# Redesigning a minibinder against a bacterial MmcQ-like protein

The target is a bacterial MmcQ-like protein: MDFQQLRRYCLAKPGAIEDFPFGDDTHVIKVGGKMFALLTEKEQIPHISLKGEPEFSELLRAQYDAVKPGYHLNKRHWNTAEMDGSLPEEEVKGWIDLSYQLVVKGLKKAVRDELLM

The starting binder is: GLTAKERQEIADKMIKKAVKELGPFAAMQFMSIADSDYPSPEARMDDAVKAAKKYGLTPKERRMFFEVTVLLAADDDNLPELEAAFEKAMKQ

Nothing here is measured: all structures and outcomes are computed predictions.

## Step 1: M28I

Binder Met28, in helix 2, rests against target Phe22, Leu38, His72 and Leu73. Relative to the starting design, M28I is predicted to disfavor complex formation. Ile28 misses target Leu38, and new polar contacts elsewhere apparently do not compensate. A shorter, branched side chain probably fits this hollow less well.

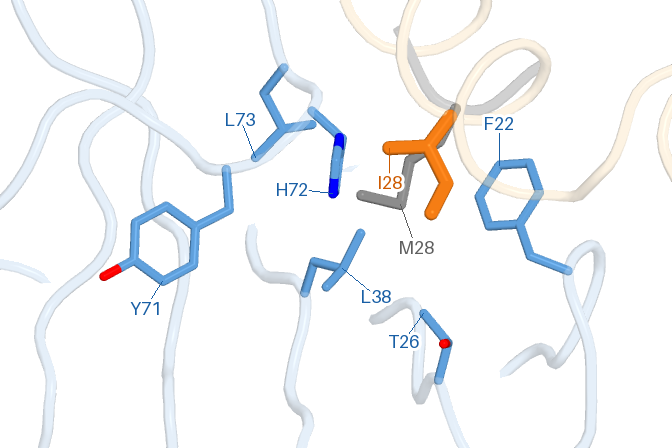
M28I, with the old side chain gray, the new one orange, and target residues including Phe22, Leu38 and Leu73 blue. In every panel, a dashed line is a polar contact in that particular model; the description keeps to bonds found in a majority of the models.

## Step 2: M31A/D37N

In binder helix 2, Met31 touches target Phe22 and Met35; in the following loop, Asp37's backbone hydrogen-bonds to target His77. The modelled variant is seemingly a stronger binder and becomes the best design so far. Ala31 keeps only target Phe22, while Asn37 retains the bond and reaches target Leu102. Reduced bulk or charge might help, but the swaps cannot be separated.

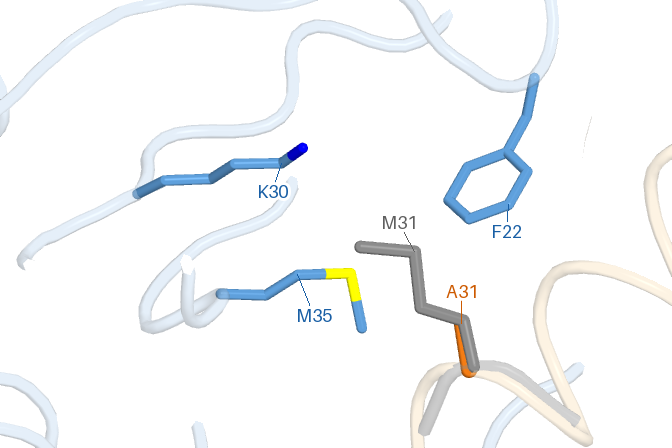
M31A beside target Phe22, Lys30 and Met35.

## Step 3: P24Y/Y38S

Binder Pro24, in helix 2, meets target Phe22, and loop residue Tyr38 hydrogen-bonds to target Asn74 and touches His77. If the binder takes on both swaps, its engagement will likely be severely impaired. No reliable binding arrangement emerges. Crowding at binder position 24 or losing the loop's aromatic ring could be responsible.

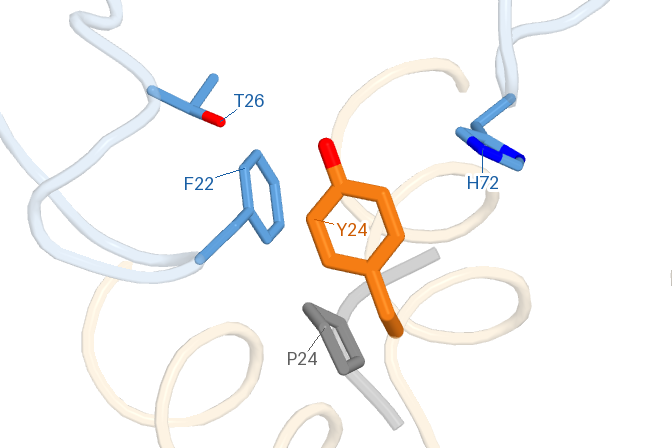
P24Y overlaid on the earlier design's pose, near target Phe22, Thr26 and His72.

## Step 4: A27P

Binder Ala27, early in helix 2, lies against target Phe22. Calculations indicate that A27P favors complex formation, so it is carried forward. Pro27 keeps that contact, binder Phe25 gains target Tyr71, and binder Tyr55 touches and hydrogen-bonds to target His72. Proline is often tolerated in a helix's first turn, where its rigidity may help position neighboring residues.

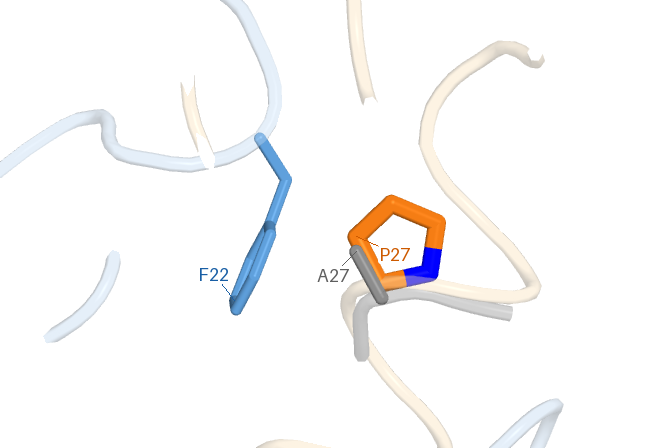
A27P next to target Phe22.

## Step 5: Q8F/L72V

Gln8, in binder helix 1, grazes target Gly33, while Leu72, in binder helix 4, hydrogen-bonds through its backbone to target Lys34. The change sharply decreases predicted affinity, leaving the binder's placement uncertain. Valine, a poorer helix former, may disturb that backbone bond, or phenylalanine may crowd the interface edge.

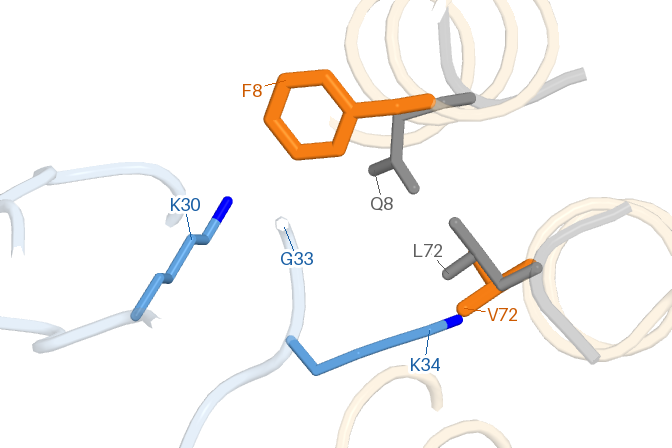
Q8F/L72V overlaid on the earlier design's pose, near target Lys30, Gly33 and Lys34.

## Step 6: M28W/S36H

Binder Met28 now contacts target Phe22 and Leu73; Ser36, in the binder's loop, hydrogen-bonds to target Asn74 and Trp78 and touches His77. Owing to these swaps, the complex is expected to weaken greatly. No dependable geometry is found. Both replacements are larger, and either could overfill a snug site.

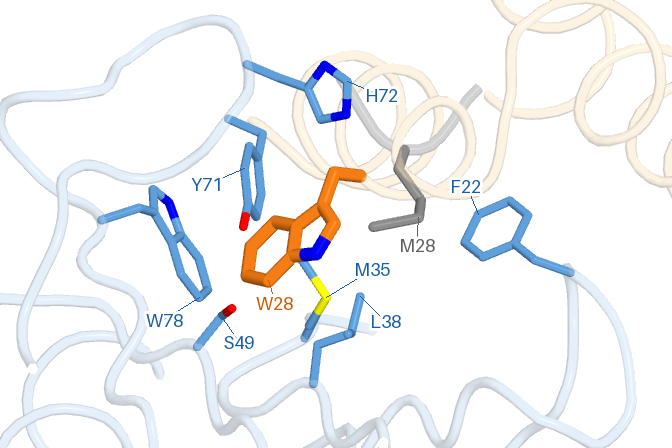
M28W among target residues including Phe22, Met35, Leu38 and Trp78.

## Step 7: I15L/P24Q

Binder Ile15, in helix 1, and Pro24 both touch target Phe22. Relative to the best design so far, the pair seems to leave predicted complex formation unaffected, and it is not kept. Leu15 loses steady contact, while Gln24 stays against Phe22 and hydrogen-bonds to target Thr26. Loss and gain may cancel.

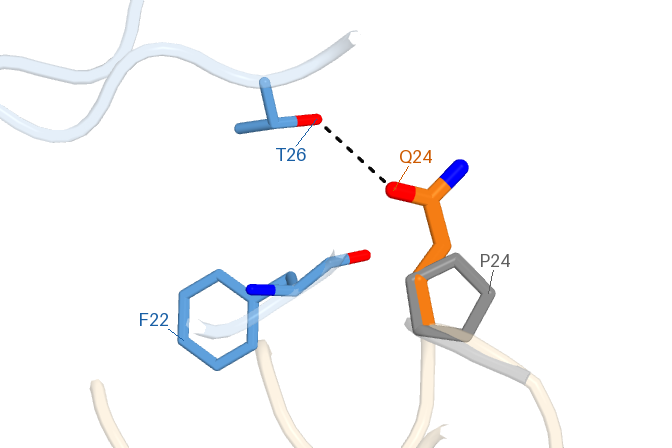
P24Q with target Phe22 and Thr26.

## Step 8: M28Y

Tyrosine replaces binder Met28, which sits against target Phe22 and Leu73. Modelled with the target, this variant appears to be a much weaker binder, with no trustworthy placement. As the earlier isoleucine and tryptophan variants also suggest, the site may need methionine's slender, flexible shape.

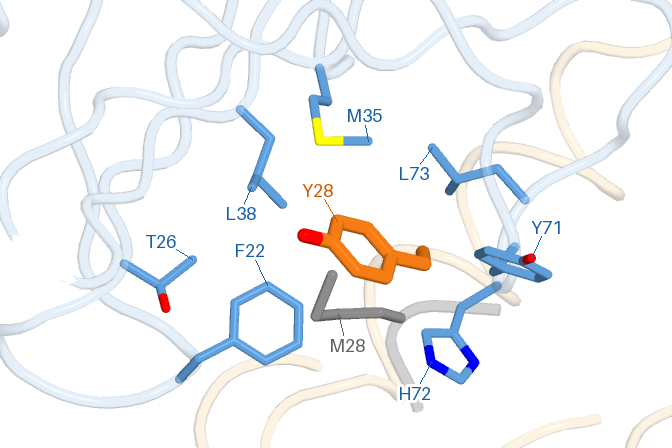
M28Y among target residues including Phe22, Leu38, His72 and Leu73.

## Step 9: D47E

Asp47, in binder helix 3, only brushes target Asn74. With glutamate there, engagement will likely be greatly impaired. The prediction settles on no clear complex. So faint a contact does not explain this large effect from a swap that preserves charge.

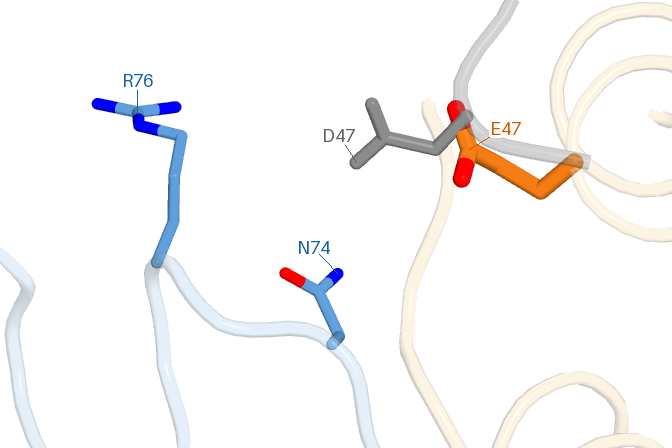
D47E near target Asn74 and Arg76.

## Step 10: F25Y/K54R

Binder Phe25, in helix 2, leans on target Tyr71 and His72, while binder Lys54, in helix 3, lies near the like-charged target Lys75. Calculations indicate a roughly neutral effect on complex formation, and neither swap is kept. Tyr25 preserves the ring's contacts, and Arg54 has no lasting partner. Either aromatic ring probably serves.

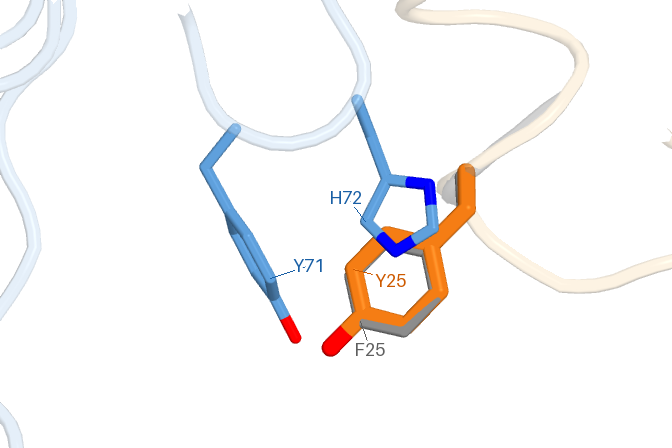
F25Y beside target Tyr71 and His72.

## Step 11: V19L/P27I

Binder Val19, in helix 1, and Pro27 both flank target Phe22. Changing them greatly decreases computed affinity, and the binder cannot be placed with confidence. Larger side chains may crowd the target's ring, or helix 2 may miss proline's rigidity.

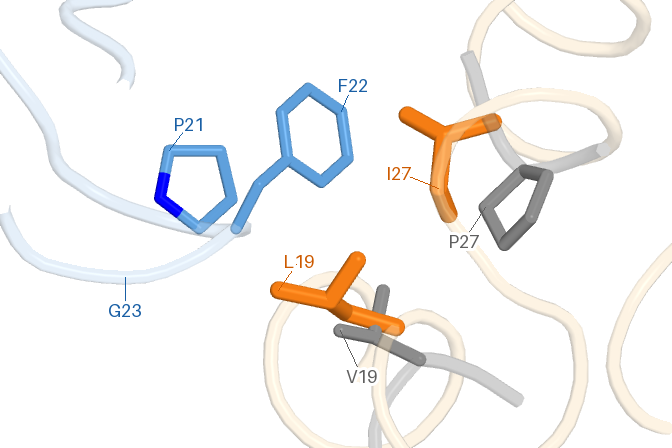
V19L/P27I around target Pro21, Phe22 and Gly23.

## Step 12: M28I

This swap returns in a binder carrying A27P/M31A/D37N, where Met28 touches target Phe22 and Leu73. Owing to M28I, the modelled complex weakens. Ile28 keeps both partners, and binder Ala31 gains target Met35. Losing target Leu38 therefore cannot be the general explanation for isoleucine's cost; a poorer shape match is more plausible.

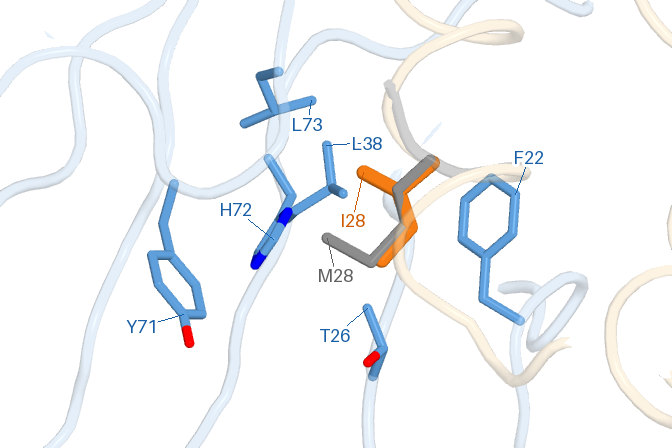
M28I with target residues including Phe22, Leu38 and Leu73.

## Step 13: N37V/K50E

Binder Asn37 bonds through its backbone to target His77, whereas Lys50, in binder helix 3, has no stable target contact. Relative to the best design so far, the pair is predicted to strongly disfavor complex formation. No convincing arrangement appears. Branched valine may distort the loop, although the charge reversal could also matter.

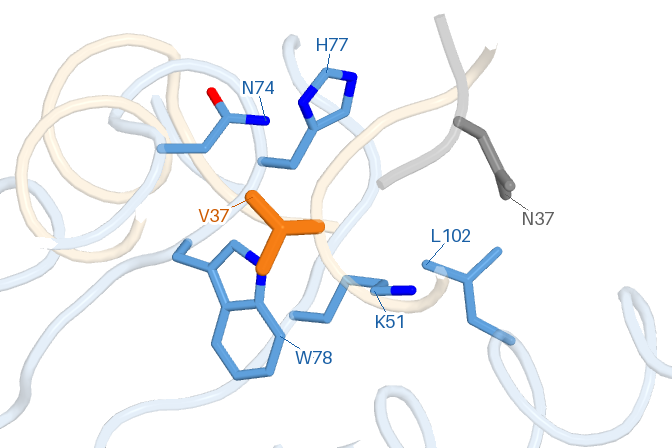
N37V overlaid on the earlier design's pose, near target Lys51, Asn74, His77, Trp78 and Leu102.

## Step 14: S32D/N37D

Ser32, in binder helix 2, nestles among target Leu73, Asn74 and Trp78 and hydrogen-bonds to Asn74's backbone. Binder Asn37's backbone bonds to target His77. The modelled variant looks like a far weaker binder, and its position is unresolved. Burying a charge at binder position 32 is a plausible cause, though that swap is not tested alone.

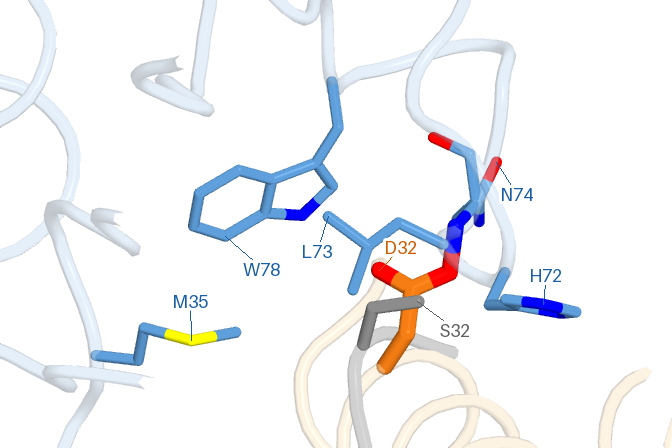
S32D among target residues including Leu73, Asn74 and Trp78.

## Step 15: F25G/D77E

Binder Phe25 covers target Tyr71 and His72, and binder loop residue Asp77 forms a salt bridge with target Lys108. If the binder takes on these swaps, engagement will likely be heavily impaired. Gly25 only skims His72, and Glu77 scarcely reaches Lys108. The missing ring, glycine's flexibility and the lost salt bridge could all contribute.

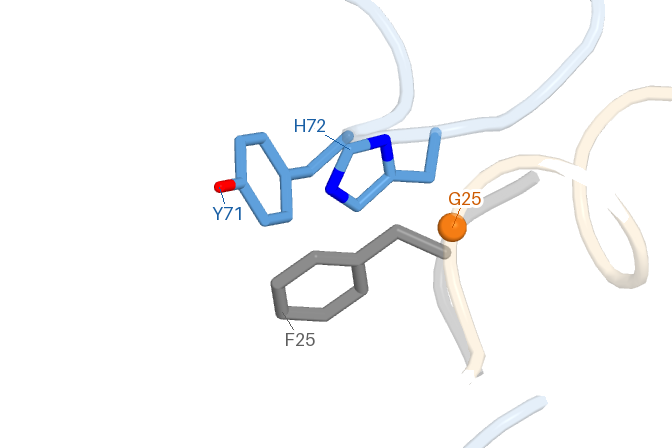
F25G near target Tyr71 and His72.

## Step 16: D35Y/D47Q

Asp35, ending binder helix 2, forms a salt bridge with target Lys34, touches target Met35 and hydrogen-bonds to that residue's backbone. Its own backbone bonds to target Lys51. Binder Asp47 grazes target Asn74. Calculations indicate that the pair strongly disfavors complex formation. Tyr35 keeps the same neighbors but loses the salt bridge and the bond to Met35, while Gln47 makes no steady contact. Either swap might account for the decline.

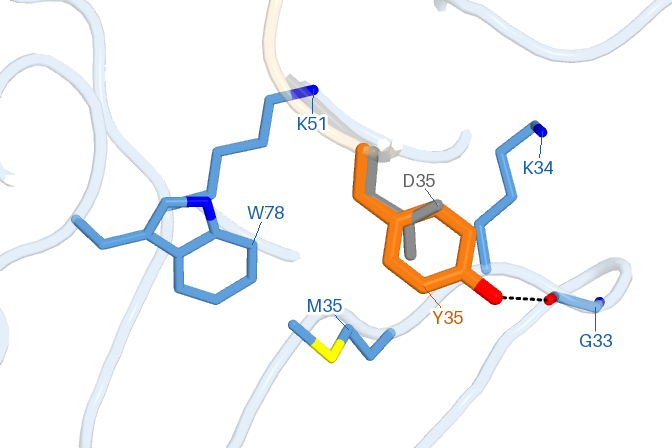
D35Y beside target residues including Lys34, Met35 and Lys51.

## Step 17: D35Q/N37D

Binder Asp35, bonded to target Lys34, Met35 and Lys51, becomes glutamine, and binder Asn37, bonded to target His77, reverts to aspartate. The change increases predicted affinity and is carried forward. Gln35 gives up the salt bridge but still touches Lys34 and, unlike tyrosine, keeps the hydrogen bond to Met35's backbone. Asp37's backbone bonds to target Arg76, and binder Ser36 settles against target Asn74. The Met35 bond may matter more than the salt bridge, though neither swap is isolated.

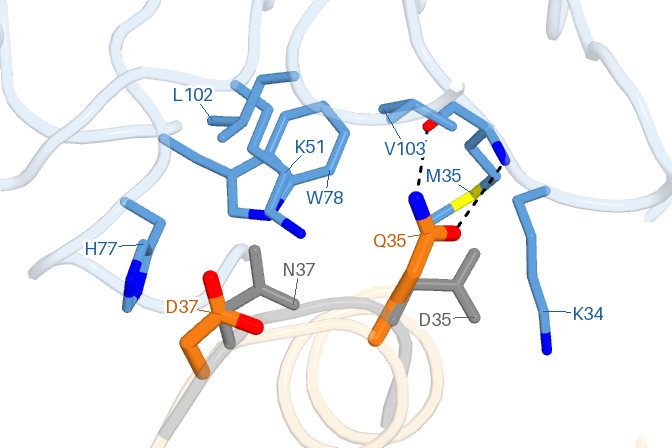
D35Q/N37D with target residues including Lys34, Met35, Lys51 and His77.

## Step 18: S32L/D37T

Binder Ser32 sits among target Leu73, Asn74 and Trp78, and binder Asp37 bonds to target Arg76. Owing to these swaps, the predicted complex weakens greatly. Leu32 touches target Met35 and Trp78 but lacks serine's bond to Asn74, and Thr37 merely brushes target Lys51. Binder Gln29 also loses its backbone bond with target His72, suggesting that helix 2 is displaced, perhaps by leucine's bulk.

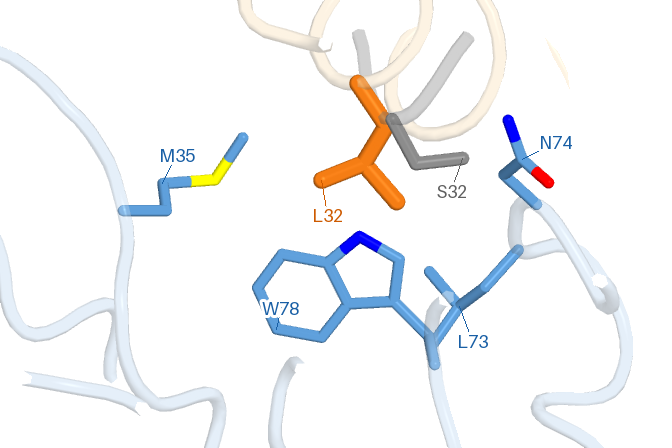
S32L among target Met35, Leu73, Asn74 and Trp78.

## Step 19: F25M/Y38K

Binder Phe25 contacts target Tyr71 and His72, and binder Tyr38 hydrogen-bonds to target Asn74. Relative to the best design so far, the pair is computed to strongly disfavor complex formation. Met25 retains only His72, Lys38 approaches target Arg76, and binder Ser36 loses target Asn74 and His77. Reduced aromatic packing and repulsion between positive charges are both plausible causes.

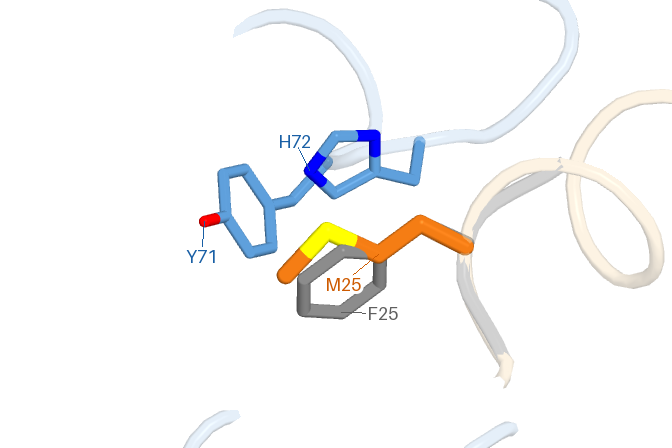
F25M next to target Tyr71 and His72.

## What this target wants from a binder

The overall best design comes from step 17. It differs from the start by A27P/M31A/D35Q and is predicted to bind far better, with a confidently modelled interface.

Its sequence is: GLTAKERQEIADKMIKKAVKELGPFAPMQFASIAQSDYPSPEARMDDAVKAAKKYGLTPKERRMFFEVTVLLAADDDNLPELEAAFEKAMKQ

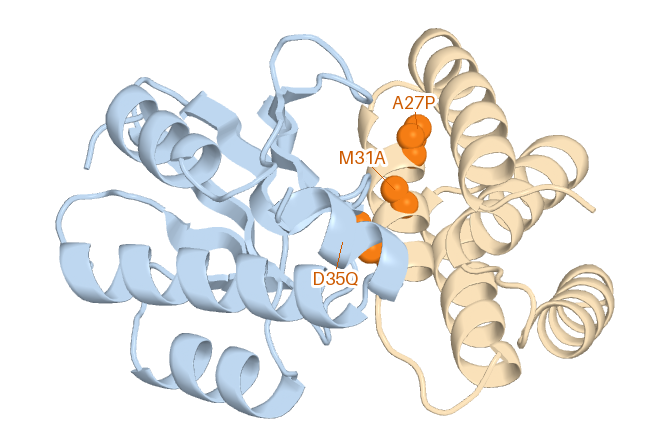
The final complex, with the target pale blue, the binder pale orange and side chains that differ from the start as orange spheres.

The predictions favor a close-fitting nonpolar cradle for target Phe22, built from binder Ile15, Val19, Pro24, Pro27, Met28 and Ala31. Single swaps support proline over alanine at position 27, and methionine over isoleucine or tyrosine at 28. Binder position 25 appears to want an aromatic ring against target Tyr71 and His72, with binder Tyr55 also holding His72.

They also favor hydrogen bonds to the target's backbone: binder Gln29 to His72 and Leu73, small, neutral Ser32 to Asn74, and Gln35 to Met35. Binder Ser36, Tyr38 and Asp47 add a polar network around target Asn74, while aspartate or asparagine suits binder position 37.

The predictions argue against branching or rings at binder position 28 and against lengthening Asp47. Less certainly, because the swaps come in pairs, they disfavor added bulk throughout the cradle, bulk or charge at 32, losing the ring at 25, valine or threonine at 37, and a positive charge at 38 facing target Arg76.